# A nanobody against a DUF2835 family protein

The target is a DUF2835 family protein, or possibly one domain of it: MRDEESICRIIFQINLERQDMENYYAGRLTRFAGLSEDGRRVVLPASAFRPFVTESGVHGRFELVYQLTEKRIVSLRRLAPNSD

The starting nanobody, numbered sequentially rather than by an antibody scheme, is: QVQLVESGGGLVQAGGSLRLSCAASGRTSSLSLMGWFRQAPGKEREIVGAIDLLGGSTYYADSVRGRVTISRDYAQNTVYLQMNSLKPEDTAVYYCAARDFFVGTLAEALRNADYWGQGTQVTVSS

Structure prediction before any mutation:
């Protein structure tokens, strides 16, 4: 068992428009998918992004800390815009 | 709550081809990743390949790269493993595996799959 490698930190981009959020609210969209700069996939329950929902959807760069073995989100936070 | 059933295993000559099928049933709407493992006698189970059910991208282990192809049925409930140019060292029990949500590369995520099939034997004679 490689416990010290059970946690990963991934930075990824999400752009979910108002229409996607309507599908989420209606129960038709159950997961949100993103891709990190290093090519790793992030497929999480849509409910994990609820704190970040606005009238225009969910947008931005996010940092995920995830326990691989436990399949558990440790933290999910929005990062400052990547303007430079 | 997801059941995986493998089929298509059997005995095949070295240099031959074989296609394995994995049918998924139950609550399959959350499945995001499927793929194949194999385990030879006395060896650890190893990944053969994986497919991202959302985007269609694939991963193949170096030991089989260029000789296998993972594809899926249009209906999204069946995944196939096409194996060509088979070698005696490909002899193993092949397991289908699947996962709902995931983070990481396809290989990393599939190693901790949520659902596993019972396996199908592939024997490659020399």
């Amino acid at each position: 068992m490689r416990d010290e490698e059970s946690i990963c930190r991934i930075i990824f981009q999400i752009n979910l428009e108002r229409q996607d959020m309507e599908n989420y609210y209606a129960g038709r969209l159950t997961r949100f998918a993103g891709l990190s700069e290093d090519g790793r996939r992030v497929v999480l329950p849509a409910s994990a992004f609820r704190p970040f929902v606005t009238e225009s959807g969910v947008h931005g760069r996010f940092e995920l800390v995830y326990q691989l073995t436990e399949k558990r989100i440790v933290s999910l936070r929005r990062l400052a815009p990547n303007s430079d | 709550q997801v059941q995986l059933v493998e089929s298509g295993g059997g005995l095949v000559q070295a240099g031959g081809s074989l296609r394995l099928s994995c049918a998924a049933s139950g609550r399959t709407s959350s499945l995001s990743l499927m793929g194949w493992f194999r385990q030879a006698p006395g060896k650890e189970r190893e990944i053969v390949g994986a497919i991202d059910l959302l985007g269609g991208s694939t991963y193949y282990a170096d030991s089989v790269r260029g000789r296998v192809t993972i594809s899926r049925d249009y209906a999204q409930n069946t995944v196939y493993l096409q194996m060509n140019s088979l070698k005696p060292e490909d002899t193993a029990v092949y397991y289908c595996a699947a996962r709902d949500f995931f983070v990481g590369t396809l290989a990393e995520a599939l190693r901790n799959a949520d659902y596993w099939g019972q396996g199908t034997q592939v024997t490659v004679s020399s």

Every structure and outcome here is a computed prediction, and none comes from a measurement.

## CDR3 and the charged residues of the target

Trial 1 makes the mutation R99->D in the binder's CDR3, and it is predicted to improve binding greatly. R99 lies against the target's K71, which brings positive charges close together. D99 forms a salt bridge with that same lysine. Because nothing else is mutated, the gain belongs to this position, and the likely reason is that attraction replaces repulsion. This variant becomes the parent, the best design so far and the one on which further mutations are made.

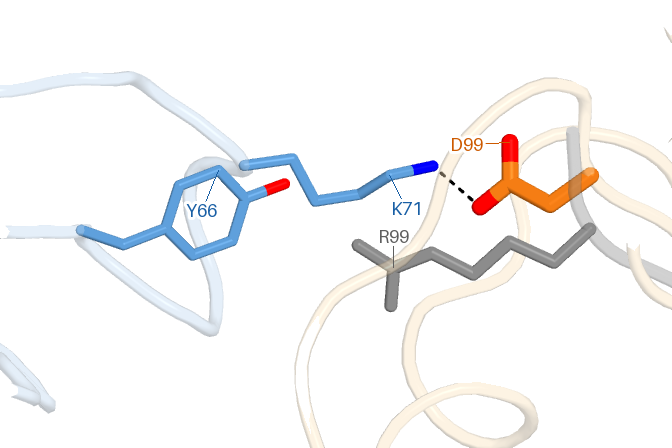
R99->D near the target's Y66 and K71, with the old side chain in gray, the new one in orange and target residues in blue. These views use one predicted model apiece and draw its polar contacts as dashes; some don't hold up in repeat predictions, and the text doesn't count them.

Trial 2 combines S57->D, D100->E, F102->Y and N112->F, and the result is superior by the score. In CDR2, S57 has no steady partner, whereas D57 forms a salt bridge with the target's R41. In CDR3, F112 keeps the asparagine's backbone hydrogen bond to the target's K71 and extends its packing from K71 to L68 and T69. Y102, like the phenylalanine before it, rests on the target's R41 and V43 and makes a backbone-to-backbone hydrogen bond with V43. Position 100 only grazes the target in either form, and the binder's L54 loses its contact with the target's R31.

The added salt bridge and the wider packing are both plausible sources of the gain, but the trial cannot separate them. All four mutations are carried into the new parent.

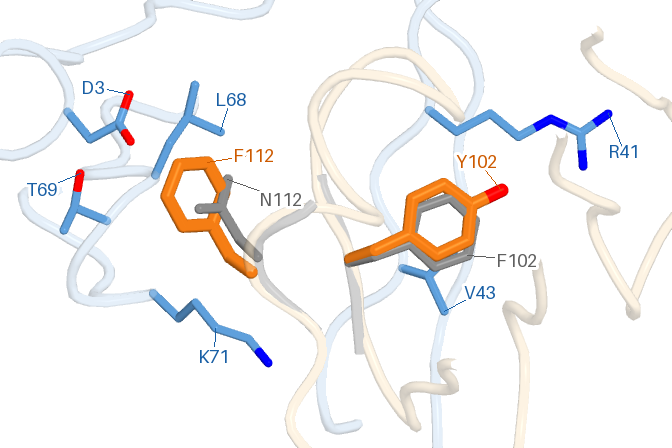
N112->F and F102->Y, shown with the target's R41, V43, L68, T69 and K71.

## The target strand from R40 to V43

In trial 3, G104->L is predicted to impair binding severely. The binder's G104 meets the target's R41 through a backbone-to-backbone hydrogen bond. L104 retains that bond and adds packing against the target's C8, R40 and L68, while the binder's F112 stops packing on K71. Extra contacts are evidently no guarantee of a better design. Glycine needs little room and adopts backbone angles that other residues find costly, so a large side chain may crowd or strain the loop here. The parent keeps G104.

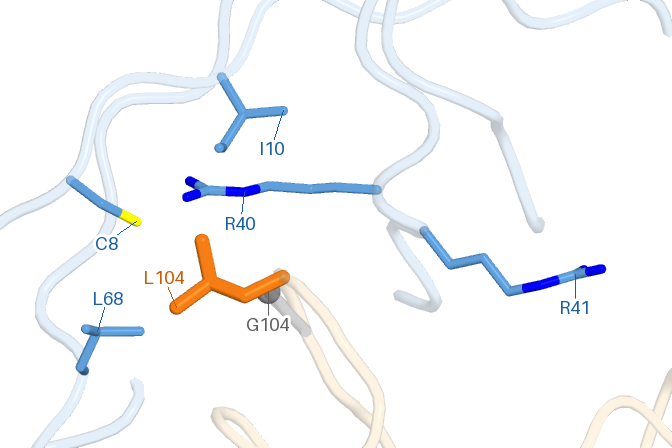
G104->L among the target's C8, I10, R40, R41 and L68.

Trial 4 tests L54->R in CDR2 and leaves predicted binding essentially unchanged. The leucine packs against the target's V43, while the arginine finds no lasting partner. Since the contact disappears at no evident cost, it probably contributes little. The mutation offers no advantage either, and L54 stays.

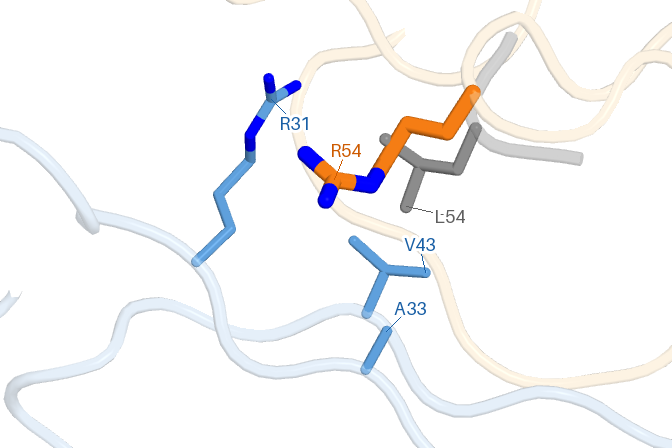
L54->R with the target's R31, A33 and V43.

Trial 5 brings together D52->S, L54->I, G55->T and D99->I, giving a design that is far inferior by the score. S52 gives up the aspartate's salt bridge with the target's R41. I99 still touches the target's K71 but cannot pair with its charge, and the binder's F112 no longer packs on that lysine. In return, I54 reaches the target's R31 as well as V43, and T55 brushes R41. The likeliest reading is that a little hydrophobic contact cannot replace the lost charge pairs, although no single mutation can be blamed. The parent stands.

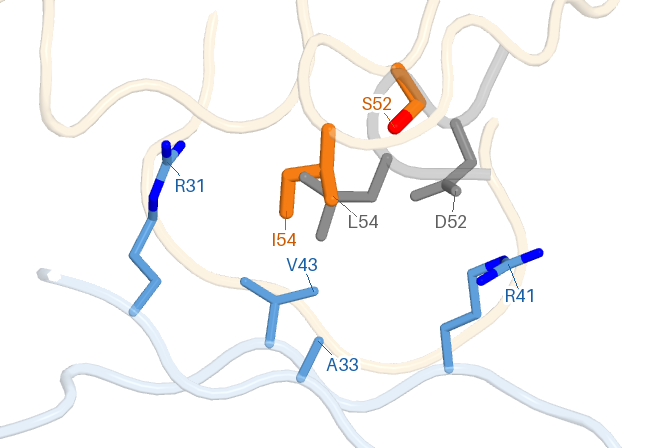
L54->I and D52->S beside the target's R31, A33, R41 and V43.

With E100->H, trial 6 comes out about level with the parent. Both side chains make only glancing contact with the target's R31 and V43. Unlike its neighbor D99, the binder's E100 has no salt bridge to lose, which may explain why its charge is dispensable. E100 is retained.

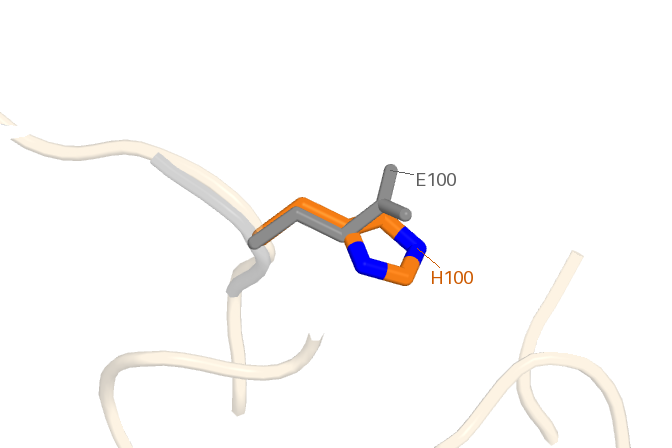
E100->H, with no target residue close enough to be drawn.

## The aromatic and hydrophobic core of CDR3

Trial 7 introduces S32->A, D99->E, F101->W and F112->I, and together they neither improve nor impair predicted binding appreciably. The contacts nevertheless shift a good deal. The binder's F101 packs on the target's R31, V43, L44 and P45. W101 keeps L44 and P45, leaves the others for Y66, K71, R72 and I73, and makes a backbone hydrogen bond to K71. E99 preserves the salt bridge with K71, and I112 preserves the packing on L68, T69 and K71 but not the hydrogen bond. A32 settles against the target's R31, which the serine hardly reaches.

Elsewhere, the binder's E108 gains a salt bridge with the target's R40, its S29 gains a backbone hydrogen bond to T30, and its V103 trades L64 for V42. Keeping an acid at 99 and an aromatic ring at 101 may be what makes this set tolerable, though gains and losses could also cancel. None of it is carried forward.

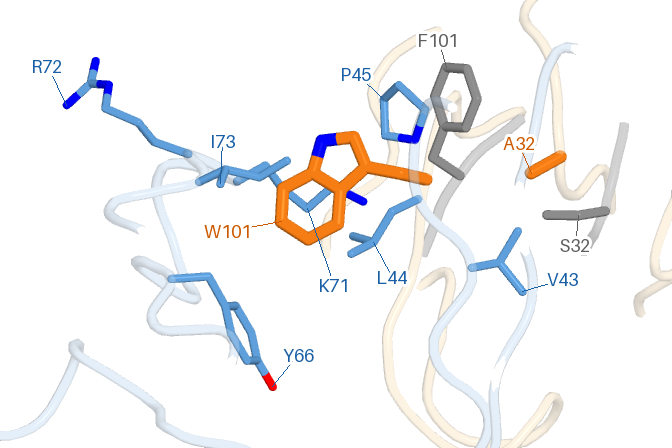
F101->W and S32->A, with the target's V43, L44, P45, Y66, K71, R72 and I73.

The mutations of trial 8 are D57->G, Y102->I, G104->R and T105->V, and they are predicted to impair binding greatly. No reliable bound arrangement emerges, so only the parent's contacts can guide an explanation. There, the binder's D57 pairs with the target's R41, Y102 covers R41 and V43, G104 bonds to the R41 backbone, and T105 leans on R40. All the mutations thus bear on one short strand. An arginine at 104 adds bulk where leucine was poorly tolerated, as well as positive charge near R40 and R41, which makes it a reasonable but unproven suspect. The parent is kept.

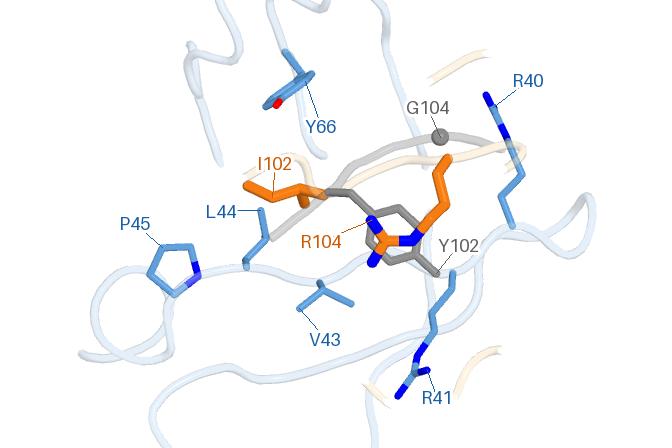
Y102->I and G104->R, shown with the target's R40, R41, V43, L44, P45 and Y66.

Trial 9 applies L54->F, Y102->G, V103->L and T105->R; by the score, it is much inferior to the parent. G102 still makes the backbone bond with the target's V43 but has no ring to lay over R41 and V43. R105 loses the threonine's contact with the target's R40, and the binder's D57, although unmutated, loses its salt bridge with R41.

Other contacts grow. The binder's V103 sits on the target's L44, L64 and Y66, while L103 touches I10, V42, L64 and Y66. F54 spreads over the target's R31, A33 and V43, and the binder's S32 and L106 pick up V43 and R41, respectively. These additions apparently fail to make up for the losses around R40 and R41, and the variant is set aside.

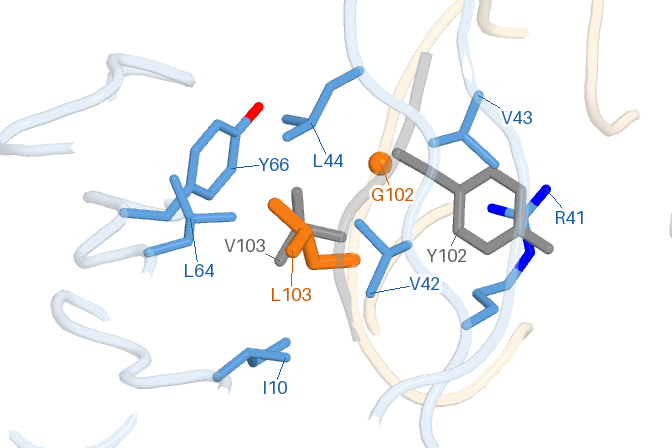
V103->L and Y102->G with the target's I10, R41, V42, V43, L44, L64 and Y66.

In trial 10, D57->N, Y102->F, G104->K and F112->Y are predicted to impair binding sharply. The complex is too uncertain for its contacts to be read. Exchanging tyrosine and phenylalanine is chemically mild, and F102 made the same contacts as Y102 in the starting design. More drastic are the removal of the charge that pairs with the target's R41 and the long, positive side chain at 104. The result agrees with a preference for glycine there without isolating it. The parent does not change.

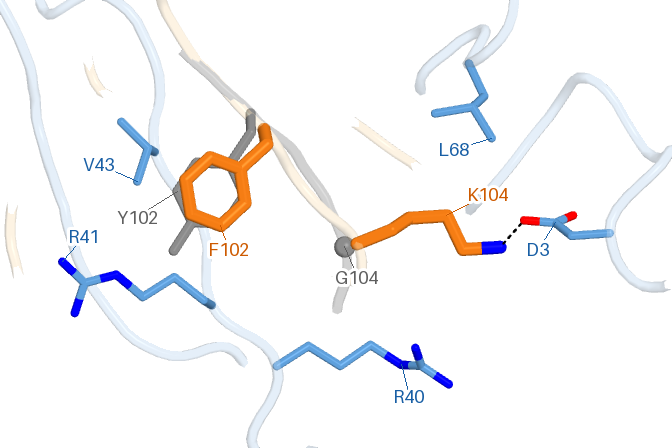
Y102->F and G104->K near the target's R40, R41, V43 and L68.

Trial 11 makes L54->S, D57->N, F101->P and Y102->F, and this design is far inferior by the score. Neutral N57 loses the salt bridge with the target's R41. P101 still touches the target's L44 and P45 but no longer covers R31 and V43, and proline also constrains the backbone. S54 leaves V43 and merely skims R41, while F102 reproduces the tyrosine's contacts. Since trial 4 shows that the packing at 54 can be spared, positions 57 and 101 are the more likely sources of the decline. These mutations are dropped.

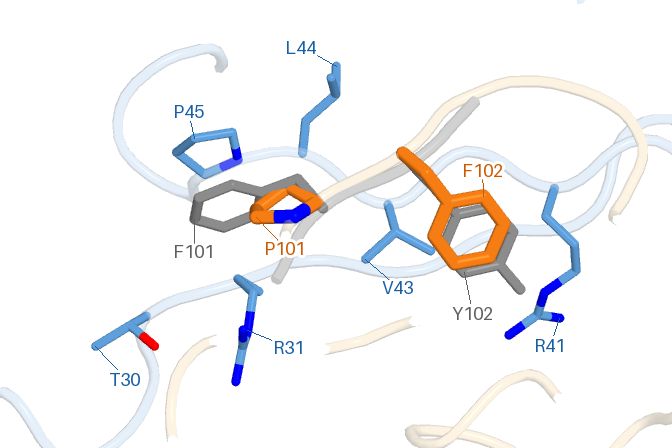
F101->P and Y102->F beside the target's T30, R31, R41, V43, L44 and P45.

## CDR1, CDR2 and the flanks of CDR3

Trial 12 changes S29->H in CDR1, with no appreciable effect on predicted binding. Serine and histidine both make a backbone hydrogen bond to the target's R31. An interaction of this kind need not depend on the side chain, which probably accounts for the tolerance. The parent keeps S29.

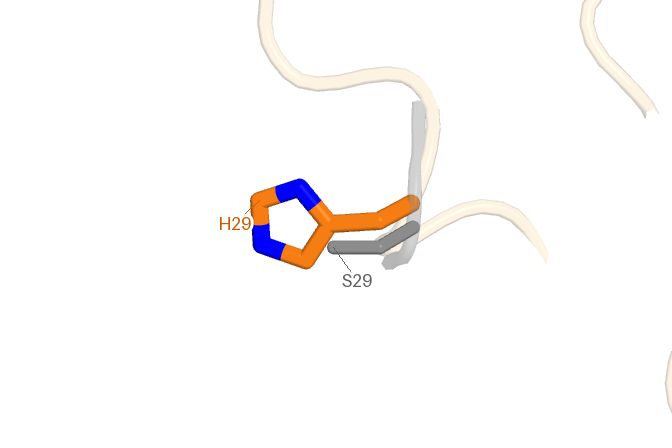
S29->H, with no target residue near enough to appear.

For trial 13, the set D52->E, L54->F, D57->S and F101->K is predicted to impair binding heavily. Neither E52 nor S57 forms the parent's salt bridge with the target's R41. The glutamate keeps the charge but only grazes R31 and V43, so charge alone does not secure the pairing in this variant. K101 replaces the ring's broad hydrophobic contact with faint touches on the target's R31 and K71, both positive like itself. F54 moves from the target's V43 to L29.

The binder's S30 and L31 also lose their backbone hydrogen bonds to the target's R31, and F112 loses its packing on K71. Such widespread changes suggest that the whole binder has shifted after losing several anchors. The parent remains in place.

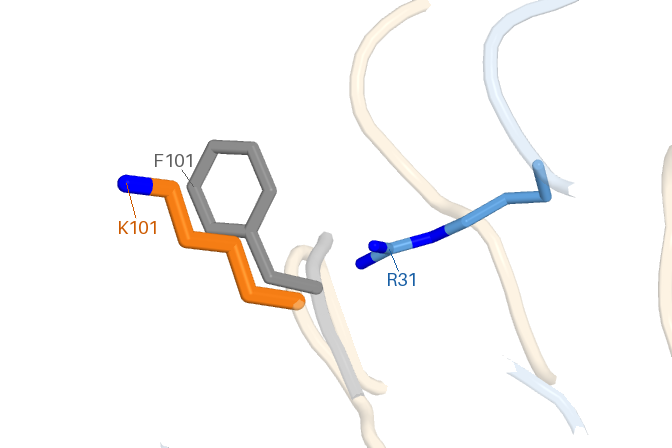
F101->K near the target's R31, with the old binder laid onto the new pose.

Trial 14, A107->R, is about equal to the parent by the score. Neither residue at this CDR3 position has a steady contact with the target. A large positive side chain therefore seems acceptable where it stays clear of the interface, but it brings no benefit, and A107 stays.

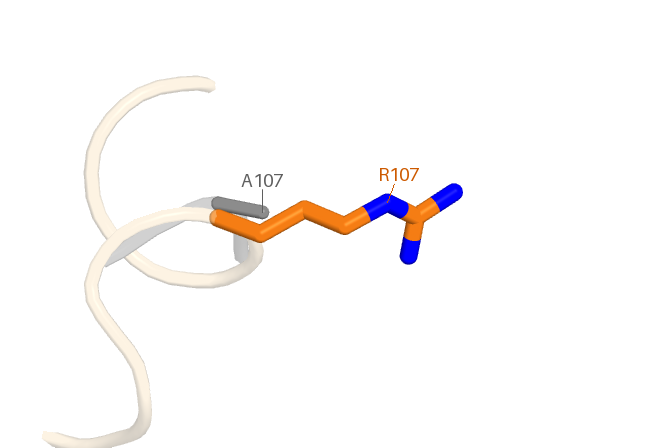
A107->R, with no target residue within drawing range.

In trial 15, F112->K leaves predicted binding much as it is. The lysine keeps the backbone hydrogen bond to the target's K71 and gives up the ring's packing on L68, T69 and K71. That packing thus appears dispensable. Together with the tolerance at position 100, this points toward D57 or Y102 as the source of the gain in trial 2, although neither is tested alone. F112 remains in the parent.

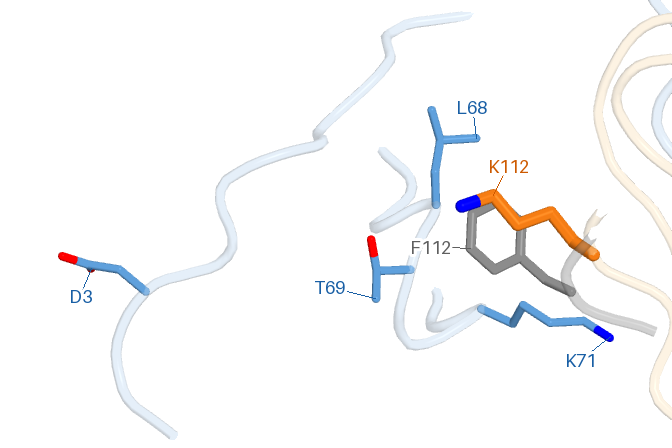
F112->K with the target's D3, L68, T69 and K71.

Trial 16 makes S30->G and is comparable to the parent by the score. G30 keeps the serine's backbone hydrogen bond to the target's R31. As at position 29, the binder seems to use its main chain here, so the serine side chain can be removed with little effect. The mutation is not adopted.

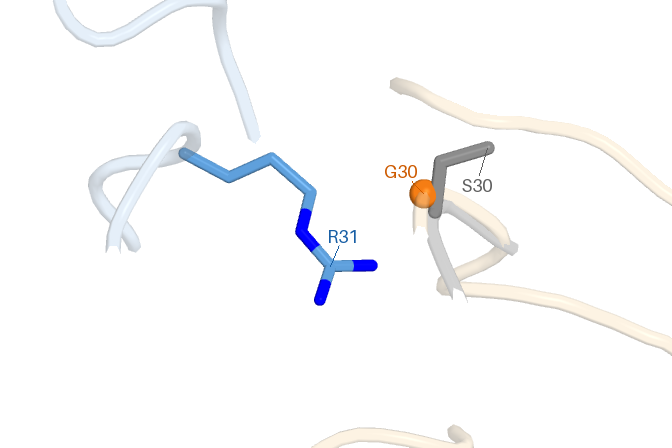
S30->G next to the target's R31.

Trial 17 combines S30->R, L54->F, D99->E and A113->R, which are predicted to impair binding markedly. No trustworthy pose is obtained, so the cause is uncertain. In the parent, the binder's S30 bonds to the target's R31 and A113 lies just within reach of K71, so each new arginine could meet a like charge. E99 can keep the salt bridge with K71, as trial 7 shows. F54, which replaces the leucine on the target's V43, also occurs in the much inferior designs of trials 9 and 13, but never alone. The parent is retained.

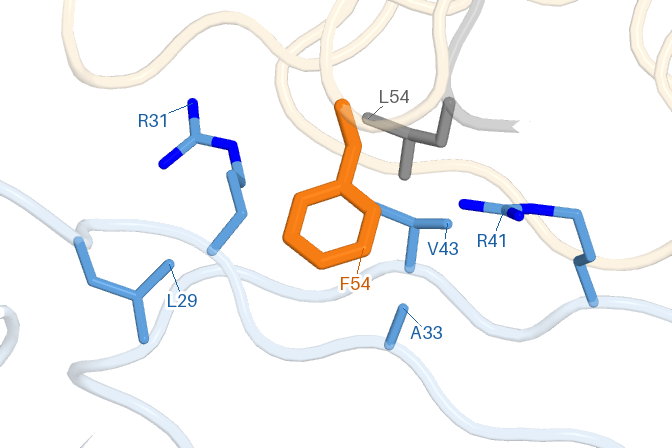
L54->F with the target's L29, R31, A33, R41 and V43.

## The complex as a whole

The best design is the one from trial 2, which carries S57->D, R99->D, D100->E, F102->Y and N112->F. It is far superior to the starting nanobody by the score, and its interface is predicted with moderate confidence.

Its sequence is: QVQLVESGGGLVQAGGSLRLSCAASGRTSSLSLMGWFRQAPGKEREIVGAIDLLGGDTYYADSVRGRVTISRDYAQNTVYLQMNSLKPEDTAVYYCAADEFYVGTLAEALRFADYWGQGTQVTVSS

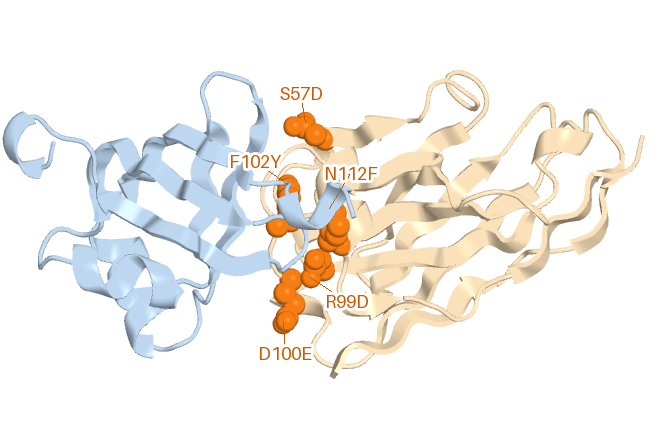
The whole final complex, with the target in pale blue, the binder in pale orange and the side chains that differ from the start as orange spheres.

## What the target wants from a binder

The predictions favor acidic side chains facing the target's K71 and R41. The clearest case is binder position 99, where aspartate is far superior to arginine and joins D114 in pairing with K71. The binder's D52 and D57 pair with R41. Every variant that loses either of those salt bridges is far inferior, though each carries several mutations.

They also favor a CDR3 that pairs its backbone with the target's R41 and V43, through positions 104 and 102, and covers the nearby surface. Glycine is the preferred residue at 104. Aromatic rings appear to suit 101, which lies on the target's R31, V43, L44 and P45, and 102, which lies on R41 and V43. The hydrophobic V103 meets the target's L44, L64 and Y66, and T105 rests on R40, but neither is tested by itself.

CDR1 holds the target's R31 through backbone hydrogen bonds from positions 29 to 31. Single substitutions at binder positions 29, 30, 54, 100, 107 and 112 make little predicted difference. The changes to avoid are bulk at 104, a positive charge at 99 and, on less direct evidence, loss of the acids facing R41 or of the rings at 101 and 102.